Mutating a minibinder against an Alcaligenaceae PPC domain

The target is a PPC domain-containing protein from Alcaligenaceae.

Target sequence: MITPSTVQLLKHPGPVSPTRRDVMAGQNQKTYRIVLRGGASLYDSVASAMAAAGVSAAALNIEHAVFSHLRYFLITTSPDIEQVAHYTTPLDLECTAMLVGAGATVGTTDQGKLAIHCHGLVTTDSGELVGGHFLTEHCILAEDGVAYLNTLGHMNLVIGVDPEIRTPVFQPSYREA

Starting minibinder: GYSVVQFYLELESKRPLKFSAGVIVREPDEEVERKIKRMNELVRELAENEDDDEKFLSILRELVRIFFSFPFIF

Folding the sequences together gives this model.
């Protein structure tokens, strides 16, 4: 007996941000085609490329990736009234897994360490489908893959706790001229 | 407040699937509602096409593409 909920719009009744505009203009300054190195983590390849490009914020589009190890979270309904949803404990997949699709944004922690916010779905060689929020430092490529970085000029993306959702998320700001 | 589009898929039939993700949407509009409706249609189509690998994967890719088209700006 199965049949979980699929796609829902969940409302959170918490406090409202005093600034309601959540749109910031950024400019994509360059597109880089990068190699996701076999044997290395997704994080390591992206971090190397970001450092070489001299940028701290980007959108990441993964064209091809096959993982030998995937560590990820699922989102579940929060038992805490102050948070509608939160991540599970980490799950590990120890097999060859091909990426079906992903979306990713690259920014930094409040301590200046590169952070990758990546969600994706993989298929295994046994036909299973798994995915969620990737812990990219522990997602290891089985072979060379390909991704594109699209830099977000004039912006920083820094992880901080959002007062409305009470979850660490990227907080955009304009870069100093 | 805010809204979260929760995308949760769990199929335990011929093709086990377990996936979830969320996107924060502060002011959902008609485009968001249309995307959610389309995604739910695709979920039903997944269940209907479990025996057709090519079509199943095609539907899954479209579903994931729509989900990742939401802005995830912080």
């Amino acid at each position: 007996m199965i049949t979980p909920s699929t796609v829902q719009l969940l409302k959170h009744p918490g406090p409202v941000s005093p600034t309601r505009r959540d749109v910031m203009a950024g400019q994509n300054q360059k597109t880089y085609r990068i190699v996701l190195r076999g044997g290395a983590s997704l994080y390591d390849s992206v971090a190397s490329a970001m450092a070489a490009a001299g940028v701290s914020a980007a959108a990441l589009n993964i064209e091809h990736a096959v993982f030998s190890h995937l560590r990820y979270f699922l989102i579940t309904t929060s038992p805490d009234i102050e948070q509608v949803a939160h991540y599970t404990t980490p799950l590990d997949l120890e097999c060859t897994a091909m990426l079906v699709g992903a979306g990713a944004t690259v920014g930094t922690t409040d301590q200046g360490k590169l952070a990758i916010h990546c969600h994706g779905l993989v298929t295994t060689d046994s036909g299973e489908l798994v995915g969620g929020h990737f812990l990219t430092e522990h997602c290891i490529l089985a072979e060379d893959g390909v991704a594109y970085l699209n830099t977000l000029g004039h912006m920083n993306l820094v992880i901080g706790v959002d007062p409305e959702i009470r979850t660490p998320v990227f907080q955009p700001s304009y870069r100093e001229a | 407040g805010y809204s979260v589009v929760q995308f949760y898929l769990e199929l335990e039939s011929k093709r086990p699937l377990k996936f979830s993700a969320g996107v924060i949407v502060r002011e959902p509009d008609e485009e968001v509602e249309r995307k959610i409706k389309r995604m739910n249609e695709l979920v039903r189509e997944l269940a209907e096409n479990e025996d057709d690998d090519e079509k199943f994967l095609s539907i899954l890719r479209e579903l994931v593409r729509i989900f990742f088209s939401f802005p995830f700006i912080f």

Every structure and binding effect described here is a computational prediction, not a measurement.

The first mutant is A21S+L60R, and predicted recognition of the target is intact. In the binder's second strand, Ala21 rests against target His119, and serine turns that contact into a hydrogen bond. In the second helix, binder Leu60 lies across the target's hydrophobic Val100, Leu121 and Leu129, of which arginine keeps only Leu129. A polar gain may be offsetting a nonpolar loss. The starting design remains the running best.

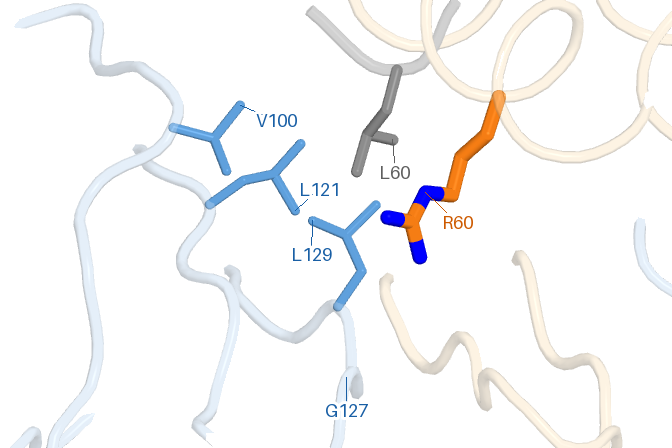
L60R, with the old side chain in gray, the new one in orange, and target Val100, Leu121 and Leu129 in blue. Only one of the repeated predictions is pictured each time, with dashes for its possible hydrogen bonds; a bond that most other predictions lack is treated as absent in the text.

Under Y2S+F74Y, the interface is expected to become neither stronger nor weaker. Binder Tyr2, in the first strand, pairs its backbone with target His12 and touches target Glu164 and Ile165. Serine keeps only Glu164, to which it hydrogen-bonds. At the binder's C-terminus, Tyr74 gives up phenylalanine's contacts with target His117 and Phe170, but meets target Thr167 and His119. Both ends trade contacts for no clear gain, and neither mutation is kept.

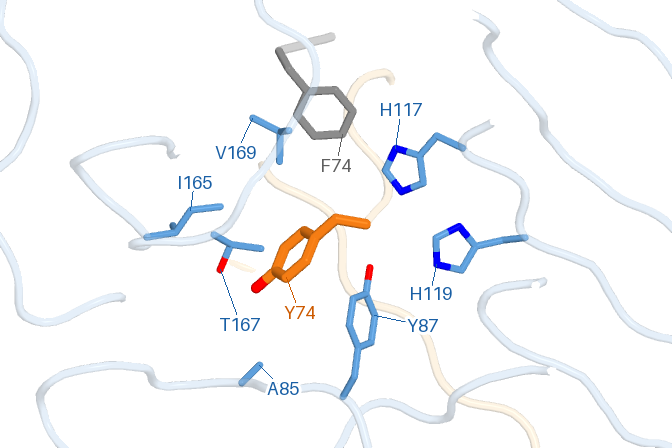
F74Y near target His117, His119, Thr167 and Val169, with the old binder laid onto the new pose.

With Q6T+E12N, predicted binding goes up. Binder Thr6 retains the first strand's backbone bond to target Gln8 and its contact with target Leu10, and also reaches target Thr77. Threonine branches close to the backbone, a shape that generally suits strands. In the following loop, binder Glu12 touches target Ile2, while Asn12 has no steady partner. The threonine offers the easier explanation, but its effect is not isolated. Both mutations enter the running best.

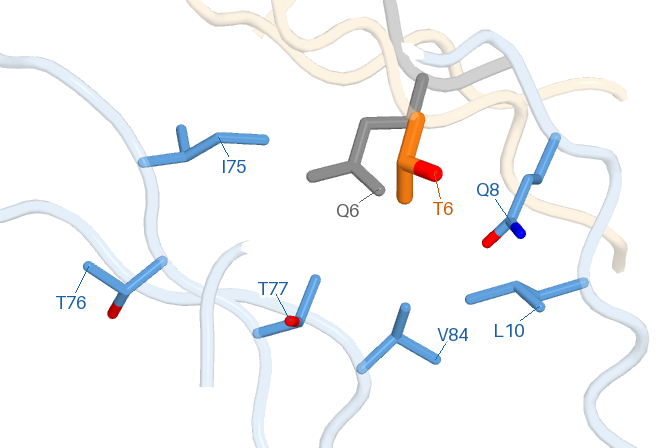
Q6T among target Gln8, Leu10, Ile75 and Thr77.

The F19G+V43A mutant's predicted affinity sinks below that of the running best. Binder Phe19, in the second strand, lays its ring over target Leu121, Gly131 and Gly132. Glycines leave a flat surface that a broad ring can cover, and binder Gly19 hardly reaches it. In the first helix, shortening binder Val43 to alanine loosens its contact with target Ser5. Lost packing is the likely cause, at either site or both, and the pair is dropped.

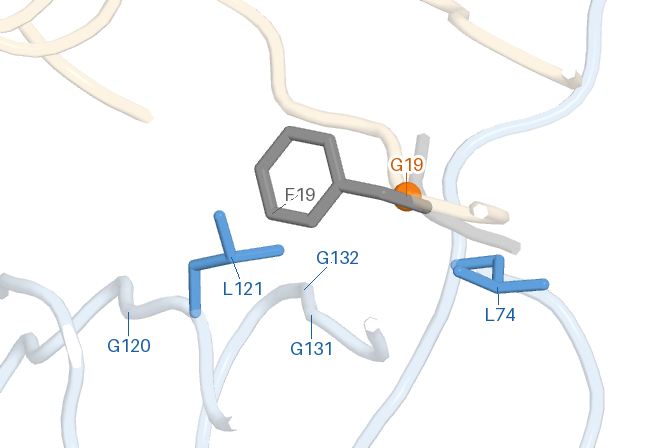
F19G facing target Leu74, Leu121, Gly131 and Gly132.

In the F7V mutant, modelled recognition of the target is about the same. Binder Phe7, in the first strand, leans on target Val7, and the smaller valine does too. A salt bridge from binder Glu27 to target Arg20 disappears without evident cost. A nonpolar side chain seems to be enough at this position, with or without a ring. The running best keeps Phe7.

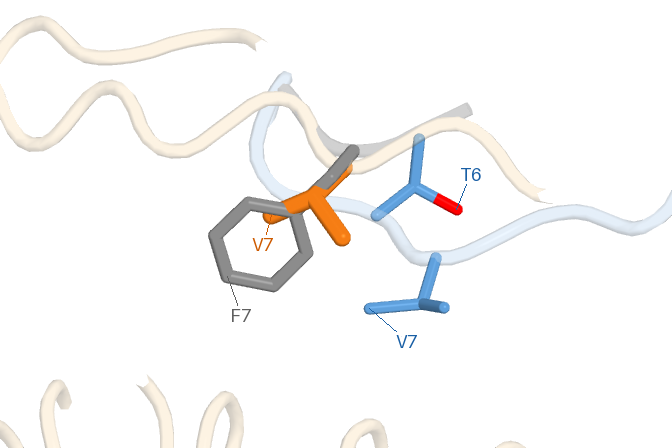
F7V beside target Thr6 and Val7.

Under Y8F+K14R, the interface is predicted to become stronger. Binder Tyr8, in the first strand, contacts target Ile75 and Thr77 and hydrogen-bonds to the latter's backbone. Phenylalanine lacks the hydroxyl for that bond, but settles among target Thr3, Ile75 and Thr76 while keeping the backbone pairing with target Thr6. The plain ring may fit better among these methyl-bearing side chains. Binder loop residue 14 has no lasting target contact as lysine or arginine, though an indirect effect is possible. Both mutations are carried forward.

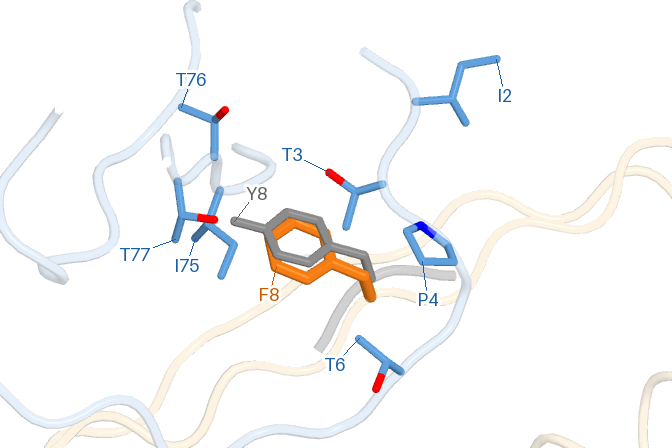
Y8F among target Thr3, Thr6, Ile75, Thr76 and Thr77.

Next comes F74Y on its own, and computed binding goes up. In the running best, binder Phe74 now sits against target Leu157 and Pro172. Tyrosine only brushes target Asp22, Val169, Phe170 and Gln171, so the contacts do not explain the gain. The same mutation made no clear difference alongside Y2S in the starting design, which suggests that its value depends on the rest of the binder. This time it joins the running best.

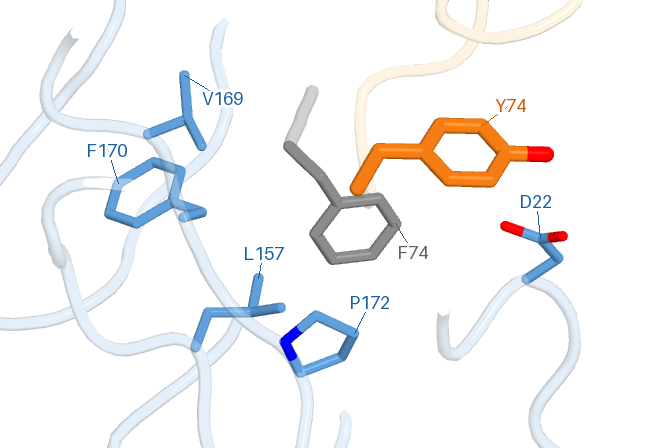
F74Y with target Asp22, Leu157, Val169, Phe170 and Pro172.

The R26K+R61E mutant's affinity is expected to fall below that of the running best. Binder Arg26, in the loop after the second strand, forms salt bridges with target Asp162 and Glu164. Lysine keeps the Asp162 bridge and finds target Ile165, but loses Glu164, perhaps because its compact charged tip spans acidic groups less well. In the second helix, binder Arg61 grazes target Val100, while Glu61 makes no steady contact. That charge reversal could also matter, and both mutations are discarded.

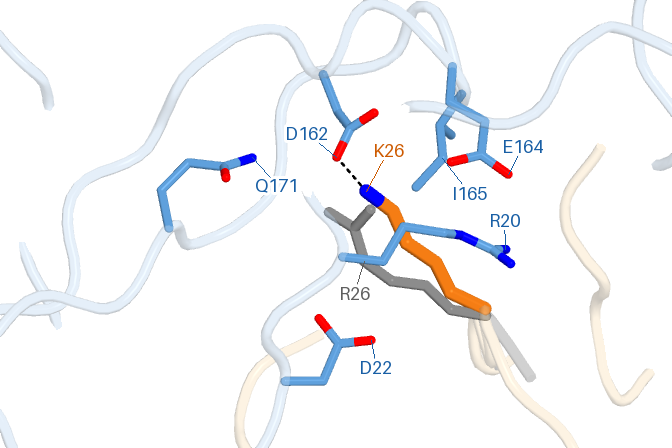
R26K near target Arg20, Asp162, Glu164 and Ile165.

In the G22E+F68L mutant, predicted recognition of the target is better. Binder Gly22, in the second strand, only skims target Ile75 and His119. Glutamate supplies a side chain that lies against Ile75, and its backbone hydrogen-bonds to His119. In the second helix, binder Leu68 keeps phenylalanine's contacts with target Ala102, Gly103 and His119 but lets go of target Gly101. Binder Phe67 now meets the same histidine. The pair may help by closing the binder around that residue, and both mutations are kept.

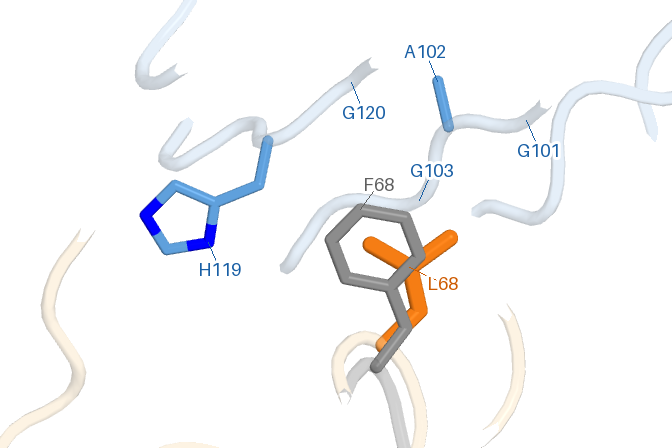
F68L over target Gly101, Ala102, Gly103 and His119.

With K18V+N40L, predicted binding goes down sharply. In the second strand, binder Val18 preserves lysine's contact with target Leu74 and its backbone bonds to target Leu129 and Gly131. In the first helix, binder Asn40 hydrogen-bonds to the backbone of target Val7. Leucine still touches that valine but cannot make the bond, which may leave a backbone polar group unsatisfied. Farther away, binder Gly1 loses its bonds to target Gly14 and Pro15. Either mutation could be responsible, and neither is kept.

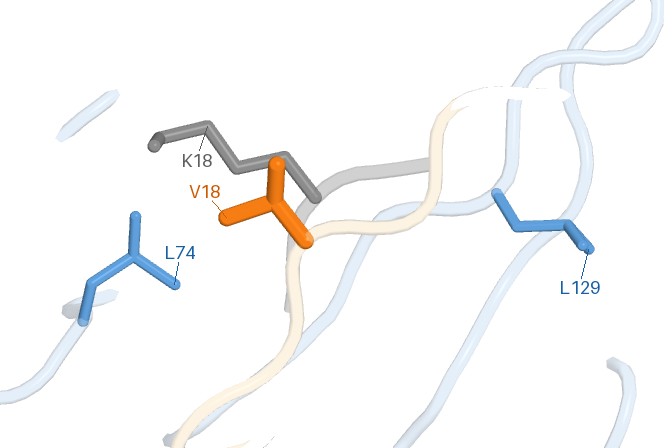
K18V beside target Leu74 and Leu129.

The F8Y mutant's computed affinity sinks below that of the running best. Restoring the hydroxyl on binder residue 8 preserves the backbone pairing with target Thr6 and the contacts with target Ile75, Thr76 and Thr77, but the ring loses target Thr3. Because this reversal comes alone, it supports the idea that phenylalanine contributed to the earlier Y8F+K14R gain. The binder keeps Phe8.

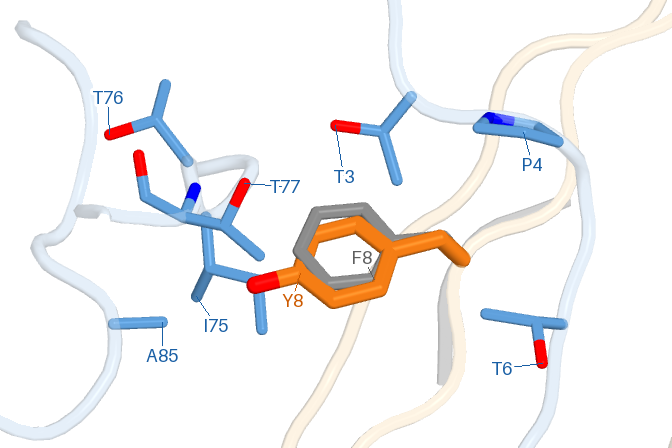
F8Y among target Thr3, Thr6, Ile75, Thr76 and Thr77.

In the K18V+L60F mutant, modelled recognition of the target is far poorer. Binder Val18 again holds the same partners as lysine. In the second helix, binder Phe60 stays on target Leu121 and Leu129 but loses target Val100, and binder Gly1 again comes away from target Gly14 and Pro15. Two large losses now share K18V, which makes it a suspect, although it is not tested alone and its own contacts offer no explanation. The running best is unchanged.

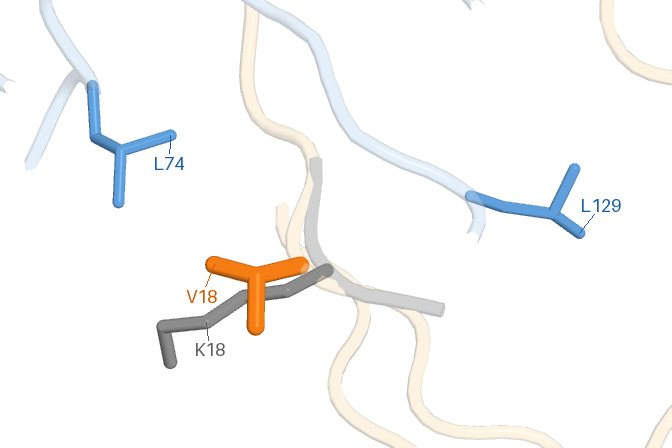
K18V with target Leu74 and Leu129, in the K18V+L60F mutant.

Under A21I, the interface is expected to become much weaker. Binder Ile21 keeps alanine's contact with target His119 and adds target Gly132. However, binder Gly1 and Tyr2 lose their backbone bonds to the target stretch from His12 to Pro15. Since the small serine was tolerated in A21S+L60R, a plausible reading is that space is tight here and a bulky side chain shifts the binder. An added local contact can come at a cost elsewhere. The binder keeps Ala21.

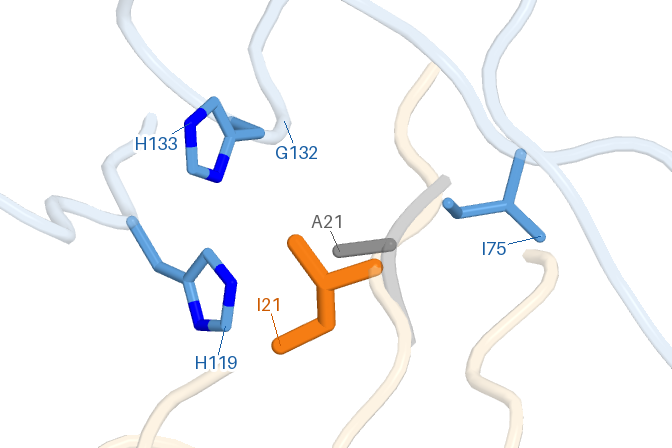
A21I near target Ile75, His119, Gly132 and His133.

With F8Y+E22F, predicted binding goes down. Binder Tyr8 loses the backbone pairing and close packing that phenylalanine had, and only grazes target Ser5 and Thr6. Binder Phe22 reaches target Ile75, Ala85 and Tyr87 but lacks glutamate's backbone bond to target His119. The two rings may compete for room around target Ile75. F8Y is already unfavorable alone, so the effect of E22F is uncertain. Neither is kept.

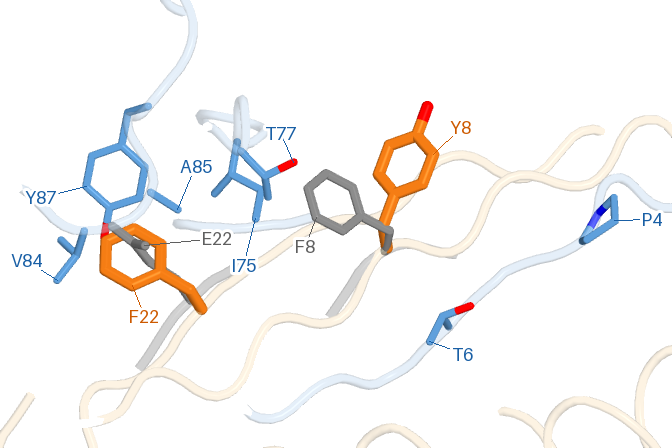
F8Y+E22F with target Thr6, Ile75, Thr77, Ala85 and Tyr87.

The A21L+N40W mutant's predicted affinity falls far below that of the running best. The binder cannot be placed reliably on the target, so there are no new contacts to interpret. Leucine may crowd the spot where binder Ala21 meets target His119, as isoleucine seems to, and tryptophan is unlikely to reproduce the bond from binder Asn40 to the backbone of target Val7. Both mutations are dropped.

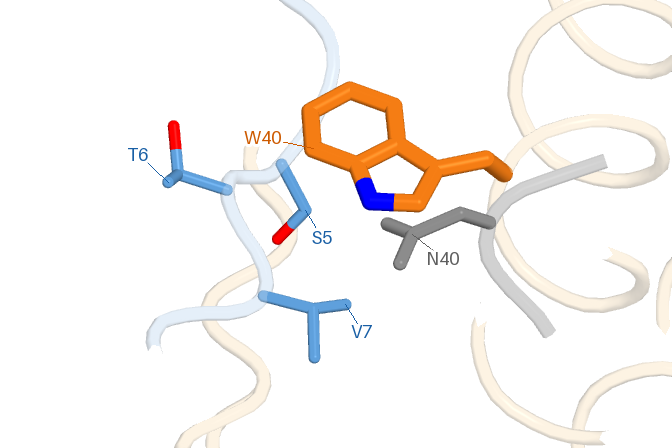
N40W with target Ser5, Thr6 and Val7.

The best design overall is the one reached with G22E+F68L, which carries Q6T+Y8F+E12N+K14R+G22E+F68L+F74Y. It is predicted to bind far better than the start, and its interface is modelled with confidence.

Final sequence: GYSVVTFFLELNSRRPLKFSAEVIVREPDEEVERKIKRMNELVRELAENEDDDEKFLSILRELVRIFLSFPFIY

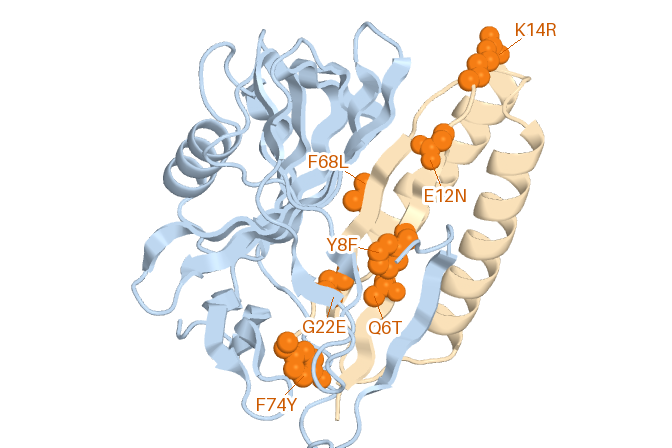
The final complex, with the target in pale blue, the binder in pale orange and the side chains that differ from the start as orange spheres.

The predictions favor a binder that pairs backbones with the target along two strands: binder residues 2, 4, 6 and 8 with target His12, Leu10, Gln8 and Thr6, and binder residue 18 with target Leu129 and Gly131. On those binder strands, they favor phenylalanine over tyrosine at 8 and a small residue at 21, facing target His119. A broad ring at 19 appears useful, while 7 accepts valine as well as phenylalanine.

The binder's helices add nonpolar cover, with Leu60 and Val64 against target Leu121, and Phe67 and Leu68 against target His119. Binder Thr6, Glu22 and Leu68 belong to favored pairs, as do Asn12 and Arg14, without individual proof. Binder Tyr74 helps as a single mutation, for reasons that remain unclear.

The clearest things to avoid in the binder are bulk at 21 and a ring hydroxyl at 8. On the weaker evidence of paired mutations, the predictions also favor keeping binder Lys18, the salt bridge from binder Arg26 to target Glu164, and an asparagine at binder position 40 to hydrogen-bond with the target's backbone.